The target is 5-formyltetrahydrofolate cyclo-ligase from Alphaproteobacteria.

Target sequence: MTNQRASLRTELLARRQAFVAGLPNSVRNLAFRVLPSPILALMPPGSRVAVYRSMGSEAPTEALLEFLDERGFKLCLPRLGRTVAEDMEFADWKPGDILVPGQLRIPQPAPQAATVTPDIVLTPMVGFDRRLNRIGHGAGYYDRAFAKLPDALRIGMAWSCQQVDLLPVEPWDVPLHMVVTEQAIISGEAA

Starting binder sequence: MPNISEYMFEWAESGLEAVRKGDKELKEDVIEFLEYYQKNFPEYLDDEDLAEIEELLEEAKNA

Backbone model:
């Protein structure tokens, strides 16, 4: 089970990287600039929205962060503790606020930024299936965060190539409510 | 399944708005983006979608 998931992560990461490398720059620059209207309809004005800062071949969020801020949403970003064992929290942040080096030297909100509870979580992933199970980088940060956020709307951000038929599922995995790709909004199928 | 036309139009229109506000580097991106969807996903685009793509292409070229 663990080796199967690790092999799948490696394959899916390589697939995402190759897919994005083959995309026209225009798709990389324009996809995901805004959230589609059906998604925005689910987000009350002034909602607290957790976003990630995209890295590498992840679905991009740079323009999206500006868009959400301009629309009056309250943003927050992941903040990791010093060790993998420490849970991820979400810290208040808006464009222009200070970012500091975090785990793996990834920029994150300063320790002084308030810890907040998001209403909506825009979620990165390595892969997802039609039931909206997801597979991430393996540390379980989002699954543990979702366990503490039962009322949050869980929206995945992904490229279409990241979809697979069926993922192996663990008891602690928390499925997404929706996934947005460059081709579709996917709301999942009943089991 | 997904109807890609509405979503891709929203992204193209966001890019075109940025061009109109002076982000001239996005002009070619908007054109290429629309042509990418026209070329690669024709089975998901009805006649009204194709007409909208042609209108947006003309607007982008003249922006």
């Amino acid at each position: 089970m663990t080796n199967q998931r690790a092999s799948l992560r490696t394959e899916l990461l390589a697939r995402r990287q190759a897919f994005v490398a083959g995309l026209p720059n225009s798709v990389r620059n324009l996809a995901f600039r805004v959230l589609p209207s059906p998604i925005l309809a689910l987000m009350p004005p002034g909602s607290r929205v957790a976003v990630y800062r995209s890295m590498g071949s992840e679905a991009p969020t740079e323009a999206l962060l500006e868009f959400l801020d301009e629309r009056g949403f309250k943003l927050c970003l992941p903040r990791l503790g010093r060790t993998v064992a420490e849970d991820m929290e979400f810290a208040d942040w808006k464009p222009g606020d200070i970012l500091v080096p975090g785990q793996l030297r990834i920029p994150q909100p300063a320790p002084q930024a308030a810890t907040v509870t998001p209403d909506i979580v825009l979620t990165p992933m390595v892969g997802f299936d039609r039931r909206l199970n997801r597979i991430g980088h393996g540390a379980g940060y989002y699954d543990r965060a979702f366990a503490k956020l039962p009322d949050a709307l869980r929206i995945g951000m992904a490229w279409s190539c990241q979809q697979v038929d069926l993922l192996p599922v663990e008891p602690w995995d928390v499925p997404l409510h929706m996934v947005v790709t460059e081709q579709a909004i996917i709301s999942g199928e009943a089991a | 399944m997904p109807n890609i036309s509405e979503y891709m139009f929203e992204w193209a229109e966001s890019g075109l708005e940025a061009v109109r506000k002076g982000d001239k580097e996005l002009k070619e991106d908007v054109i290429e983006f629309l042509e990418y969807y026209q070329k690669n996903f024709p089975e998901y685009l009805d006649d009204e979608d194709l007409a909208e793509i042609e209108e947006l292409l003309e607007e982008a070229k003249n922006a």

All structures here are computed, so every effect on binding is a prediction rather than a measurement.

## Design 1: positions 10 and 36

The starting binder, the initial reference, receives two changes: Glu10 to Ala and Tyr36 to Phe. Glu10, in helix 1, lies against target Pro36 and hydrogen-bonds to Ser37; Tyr36, in helix 2, rests on target Pro24 and Val27. The design ranks lower. Phe36 keeps both ring contacts, whereas Ala10 only grazes target Val34. The lost hydrogen bonds are an obvious suspect, but this pair cannot assign the loss to either change.

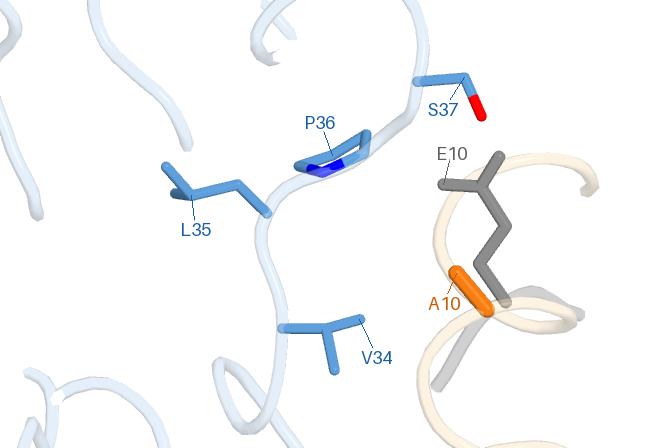
Glu10 to Ala near target Val34, Pro36 and Ser37, with the old side chain gray, the new one orange and target residues blue. Each close-up shows one of several predicted models, with close polar atoms joined by dashes; the description keeps to bonds found in a majority of the models.

## Design 2: position 7

Tyr7, which contacts target Pro36, Ala184 and Ile185 from helix 1, changes to Val. The predicted gain is large, and this design becomes the reference. Val7 sits against target Gln183 and Ala184. Binder Asn3 gains a backbone-to-backbone hydrogen bond with Gln183, and binder Glu6 reaches Ile185. The smaller side chain probably lets the binder's N-terminal end settle against this target loop.

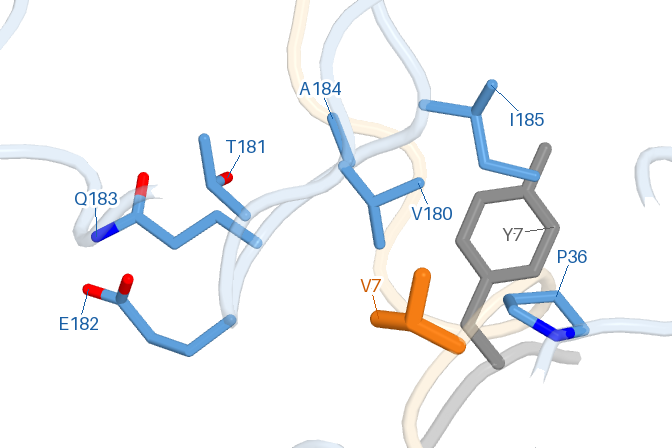
Tyr7 to Val, with target Pro36 and Val180 through Ile185.

## Design 3: positions 6 and 14

Helix 1 takes Glu6 to Leu and Ser14 to Met. Glu6 leans on target Ile185, and Ser14 hydrogen-bonds to target Arg33. The result ranks far worse. Leu6 meets target Pro38 and Met14 meets Val34, while the binder loses the Asn3 backbone bond and Trp11's packing against Val34. The new nonpolar contacts seem a poor trade for the displaced ones, though either change could be responsible.

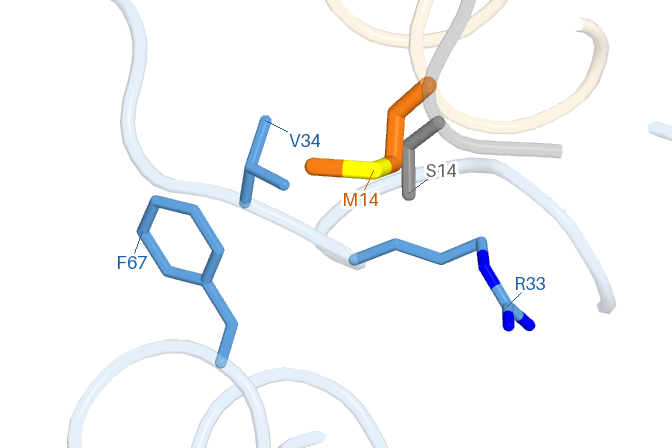
Ser14 to Met, with target Arg33, Val34 and Phe67.

## Design 4: position 30

Val30, a helix 2 residue touching target Leu30, changes to Phe. The predicted effect is strongly negative. The ring makes only marginal contact with Leu30. Binder Trp11 shifts its hydrogen bond from the backbone of target Val34 to that of Glu182, and the Asn3 bond disappears. Such scattered effects suggest that added bulk here alters the seating of the whole binder.

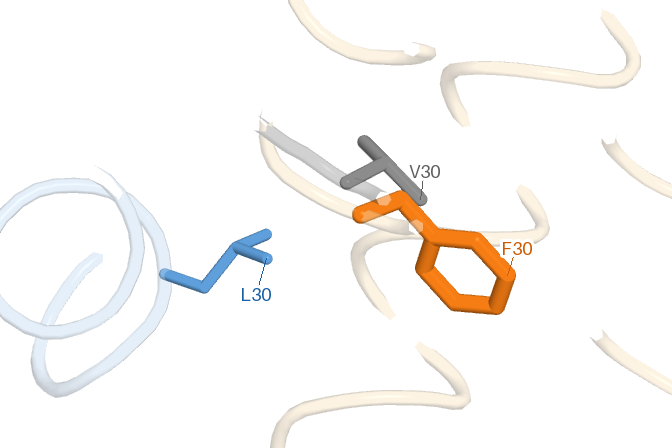
Val30 to Phe beside target Leu30.

## Design 5: position 33

The change is Phe33 to Thr in helix 2, where the ring covers Ser26, Val27 and Leu30 of a target helix. This is a far poorer predicted binder. Thr33 still touches Val27 and Leu30 and hydrogen-bonds to the Ser26 backbone, but the Asn3 bond and Trp11's packing against target Val34 are lost. A small polar group apparently cannot replace a broad aromatic face on this largely nonpolar patch.

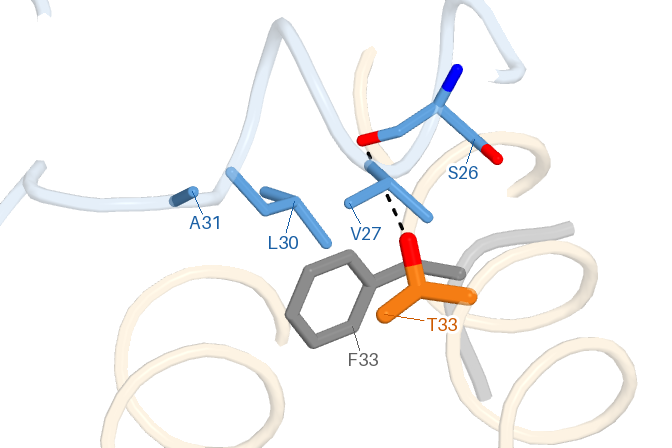
Phe33 to Thr, with target Ser26, Val27, Leu30 and Ala31.

## Design 6: positions 18 and 37

Ala18 to Gly in helix 1 accompanies Tyr37 to Trp in helix 2. Ala18 brushes target Arg33, and Tyr37 hydrogen-bonds to the backbone of target Glu182. The pair brings a predicted loss. Gly18 has no lasting contact, Trp37 lies on target Gln183 without the tyrosine's bond, and the Asn3 bond also goes. Both the missing hydroxyl and glycine's tendency to loosen helices may contribute.

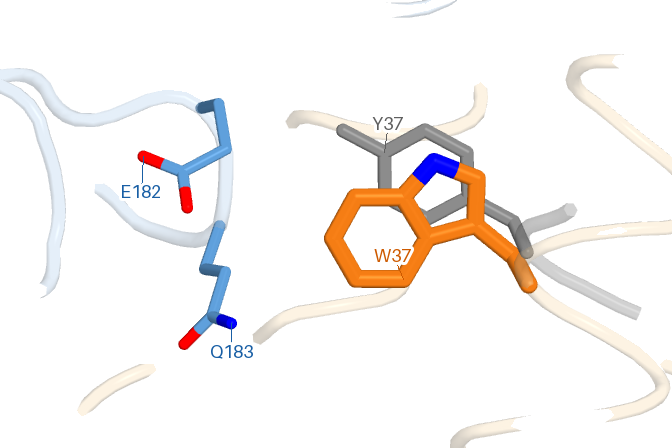
Tyr37 to Trp beside target Glu182 and Gln183.

## Design 7: positions 1 and 7

The changes are Met1 to Lys and Val7 to Arg. The terminal Met1 skims target Ala184, while Val7 contacts Gln183 and Ala184. This design ranks worse than the reference. Lys1 finds no steady partner, but Arg7 spreads across target Pro36 and Glu182 through Ile185. Binder Trp11 meanwhile loses its bond to Val34 and its contact with Glu182, and binder Glu6 leaves Ile185. A long residue at position 7 may win contacts at its neighbors' expense, although its effect is not isolated.

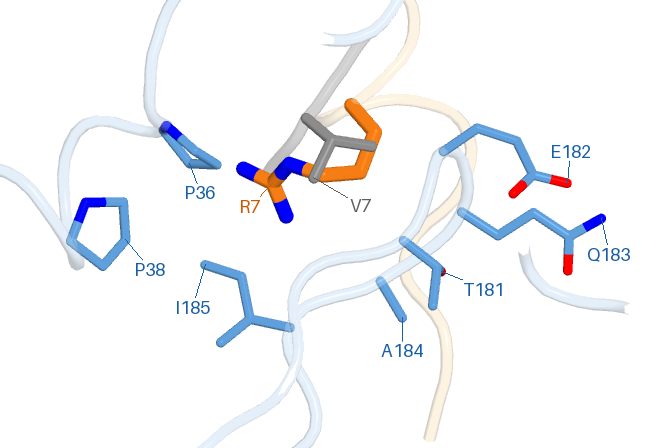
Val7 to Arg, with target Pro36, Pro38 and Thr181 through Ile185.

## Design 8: position 3

Asn3, whose backbone pairs with that of target Gln183, changes to His. The predicted effect is negative. His3 retains only a glancing contact with Gln183, and binder Glu6 parts from target Ile185. Although the lost bond involves only main-chain atoms, the side chain presumably influences whether the binder's N-terminal loop adopts the shape needed to make it.

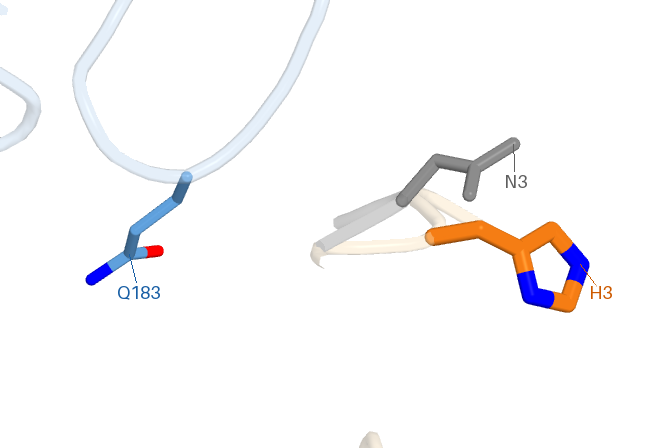
Asn3 to His beside target Gln183.

## Design 9: positions 10 and 26

Glu10 to Leu is combined with Leu26 to Gln. Glu10 contacts target Pro36 and bonds to Ser37; Leu26, in helix 2, lightly touches target Leu30 and Arg33. A large predicted loss follows. Leu10 rests on target Val34 and Pro36 without the Ser37 bonds, Gln26 keeps the same faint contacts, and the Asn3 bond is lost. Leucine may fit this target loop poorly, or glutamine may disturb the binder's own packing.

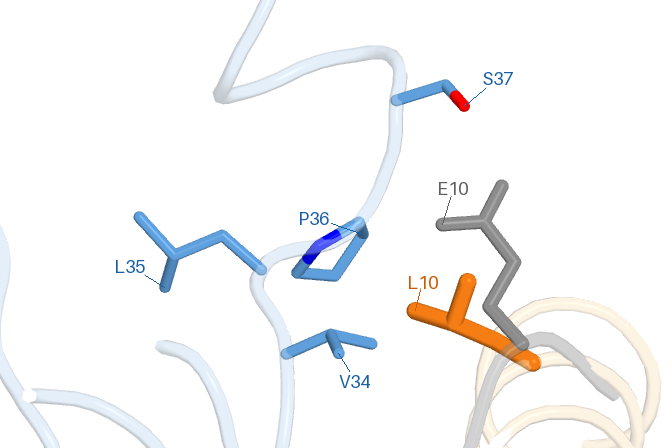
Glu10 to Leu, with target Val34 through Ser37.

## Design 10: position 6

Glu6, lying against target Ile185, changes to Tyr. The design is a poorer predicted binder. Tyr6 only brushes target Pro36 and Ile185, and binder Asn3 loses its bond to Gln183. The ring seems to find no snug site and may push the N-terminal end out of place.

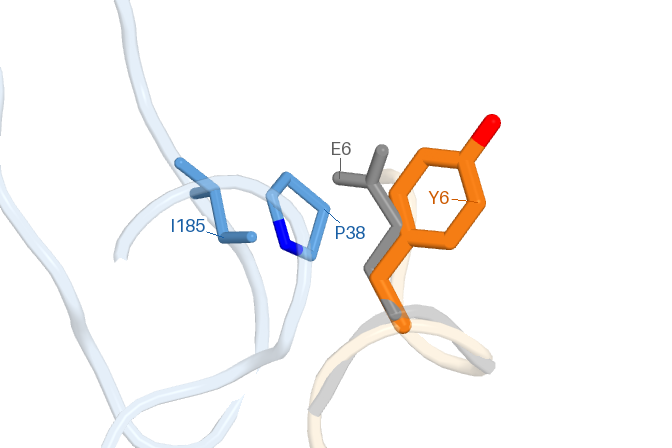
Glu6 to Tyr near target Pro38 and Ile185.

## Design 11: position 10

Glu10 to Ala is now made alone, removing the side chain that contacts target Pro36 and hydrogen-bonds to Ser37. It ranks higher and joins Val7 in the reference. Ala10 nestles against Pro36, and the N-terminal loop rearranges. Binder Pro2 forms a backbone bond with target Ile185, replacing the one between Asn3 and Gln183. Met1 now touches Gln183 and Asn3 touches Ile185, while Glu6 leaves Ile185 and Val7 leaves Ala184.

A small residue plausibly permits a fit worth more than the Ser37 bonds. Design 1 contains the same change alongside Tyr7 and Phe36, so either of those could explain its different outcome.

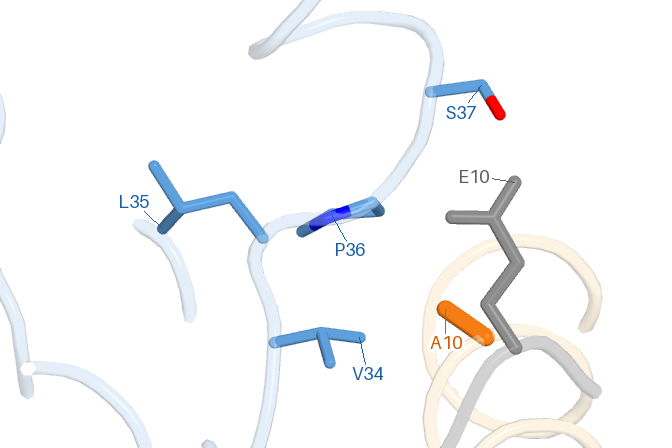
Glu10 to Ala, with target Val34 through Ser37.

## Design 12: positions 4 and 11

Helix 1 receives Ile4 to Leu and Trp11 to Tyr. Ile4 contacts target Gln183. Trp11 lies among target Leu30, Ala31, Phe32, Val34 and Glu182, bonding to the Val34 backbone. The predicted effect is positive, and both changes enter the reference. Tyr11 keeps the same neighbors but bonds to the backbone of target Thr181. Leu4 hardly reaches Gln183, and Val7 regains Ala184. Tyrosine may place its hydrogen-bond donor more comfortably, though the gain belongs to the pair.

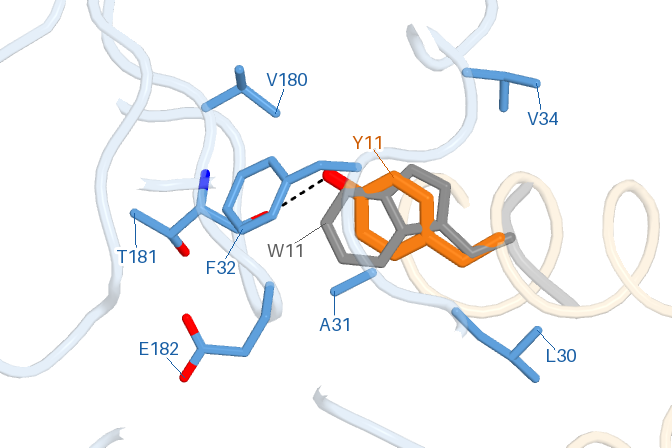
Trp11 to Tyr among target Leu30, Ala31, Phe32, Val34, Thr181 and Glu182.

## Design 13: positions 21 and 25

Lys21 to Asn in helix 1 and Glu25 to Ser in helix 2 replace residues with no persistent target contact. The ranking is essentially unchanged, and the reference stays. Neither new residue engages the target, which probably explains why these polar exchanges matter little.

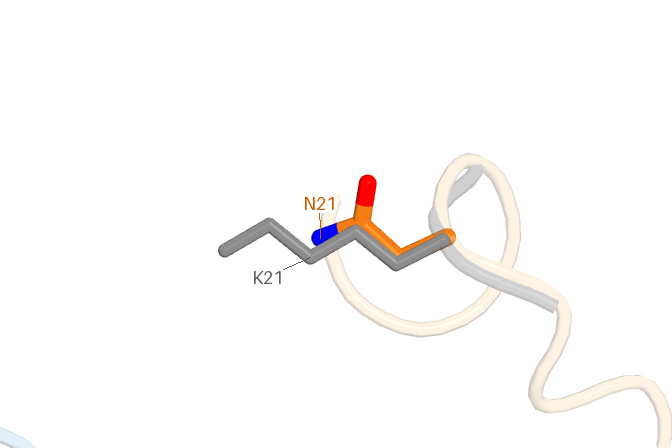
Lys21 to Asn, with no target residue near enough to show.

## Design 14: positions 11 and 26

Tyr11 to Val is paired with Leu26 to Gln. Tyr11 bridges the target loops containing Phe32 and Thr181, while Leu26 grazes target Leu30 and Arg33. The design ranks lower. Val11 reaches only Leu30 and Arg33, and the Thr181 bond is gone, although Gln26 gains a hydrogen bond to Arg33. Valine is probably too short for the site, but Gln26, also present in design 9, may share the cost.

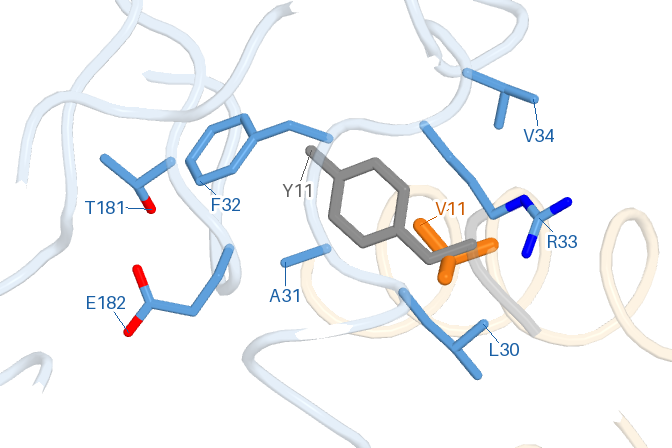
Tyr11 to Val, with target Leu30 through Val34, Thr181 and Glu182.

## Design 15: positions 11 and 32

Tyr11 to Leu replaces the same bridging ring, and Glu32 to Asn alters a helix 2 residue that skims target Ser26. The predicted effect is about neutral, and neither change is kept. Leu11 contacts target Ala31 and Phe32 without the Thr181 bond, and Asn32 remains peripheral. Comparison with valine suggests that reaching Ala31 and Phe32 matters more than the hydrogen bond, although the accompanying changes differ.

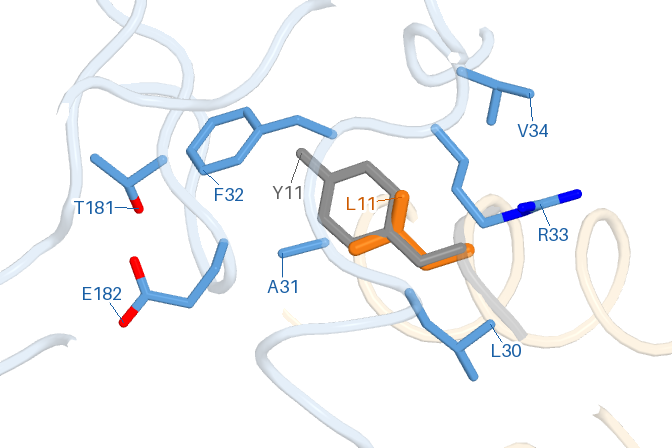
Tyr11 to Leu, with target Leu30 through Val34, Thr181 and Glu182.

## Design 16: position 15

Gly15, in faint contact with target Leu30 and Arg33 from helix 1, changes to Leu. The result ranks far lower. Leu15 meets target Val34, but binder Pro2 loses its bond to Ile185, Val7 leaves Glu182, and Tyr11 leaves Leu30. Glycine likely allows the helix a close approach that a large side chain obstructs.

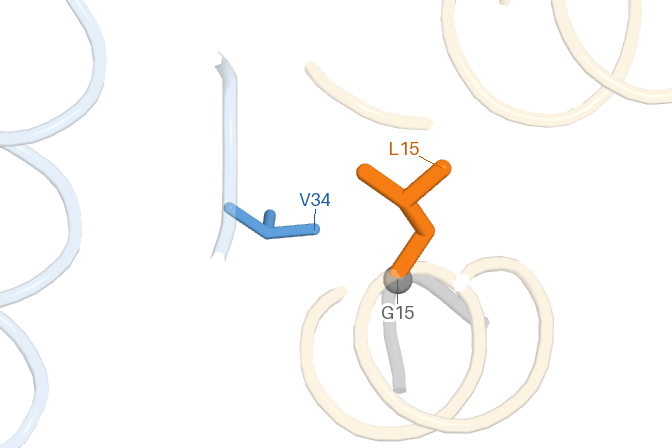
Gly15 to Leu near target Val34, with the old binder superimposed on the new pose.

## Design 17: positions 29 and 41

The changes are Asp29 to Asn and Phe41 to Ile. Asp29, in helix 2, contacts target Ser26 and Leu30 and hydrogen-bonds to target Asn29; the loop residue Phe41 rests on target Gln183. The predicted loss is large. The new asparagine preserves the aspartate's contacts, but Ile41 makes no steady contact, and binder Tyr36 leaves target Pro24 and Val27. Lost aromatic packing is a plausible cause, though removal of the negative charge could also matter.

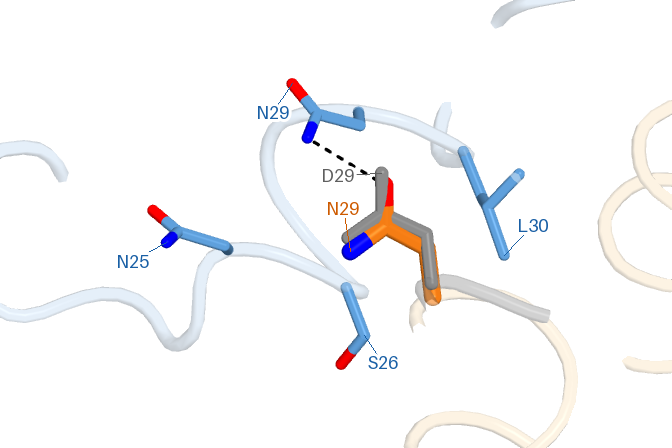
Binder Asp29 to Asn, with target Asn25, Ser26, Asn29 and Leu30.

## Design 18: positions 3 and 32

Asn3 to Ile comes with Glu32 to Gln. Asn3 lies against target Ile185, and Glu32 just reaches target Ser26. This is a poorer predicted binder. Ile3 contacts Ile185 and takes over the backbone bond from Pro2, while Met1 leaves target Gln183 and Val7 leaves Glu182. Gln32 stays marginal, so the shifted N-terminal loop is the likelier, though unproven, cause.

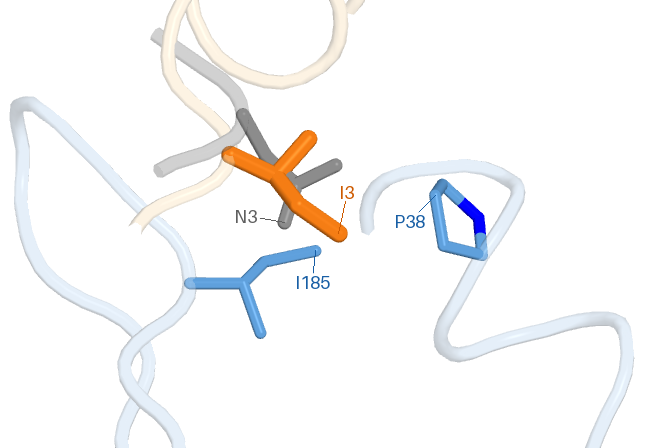
Asn3 to Ile near target Pro38 and Ile185.

## What the predictions favor

Design 12 is the best overall. It carries Ile4 to Leu, Tyr7 to Val, Glu10 to Ala and Trp11 to Tyr, ranks far higher than the start, and has a confidently predicted interface.

Its sequence: MPNLSEVMFAYAESGLEAVRKGDKELKEDVIEFLEYYQKNFPEYLDDEDLAEIEELLEEAKNA

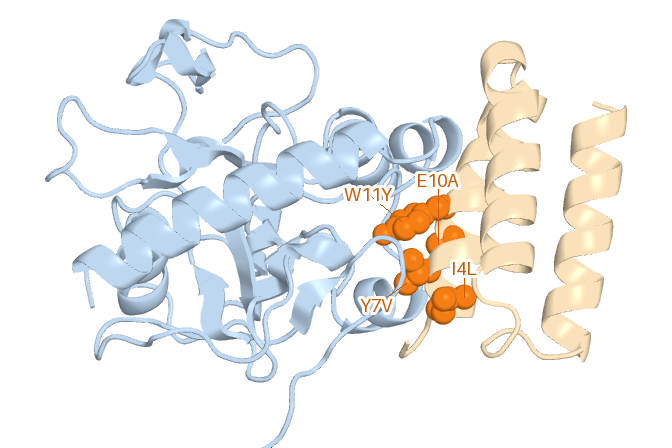
The whole final complex, with the target pale blue, the binder pale orange and side chains that differ from the start as orange spheres.

Along binder helix 1, the predictions favor small residues around one larger anchor. Val7 fits the target loop from Glu182 to Ile185, Ala10 meets target Pro36, and Gly15 appears to leave room for close approach. Position 11 calls for a side chain that reaches target Ala31 and Phe32: tyrosine does so while bonding to the Thr181 backbone, and leucine appears tolerated. Ser14 adds a hydrogen bond to target Arg33, and the N-terminal loop, with Asn3 retained, pairs through Pro2 with the backbone of target Ile185.

On helix 2, the favored design lays aromatic Phe33 and Tyr36 over the target surface around Pro24, Val27 and Leu30, with a compact Val30 nearby. Asp29 bonds to target Asn29 and Tyr37 to the Glu182 backbone, while Phe41 in the following loop covers Gln183. Of these positions, only 30 and 33 are tested alone.

The predictions disfavor bulky residues at binder positions 7, 15 and 30, tyrosine at 6, histidine at 3 and a small polar residue at 33. They often go against a new contact that comes with the loss of established ones, especially the N-terminal backbone pairing.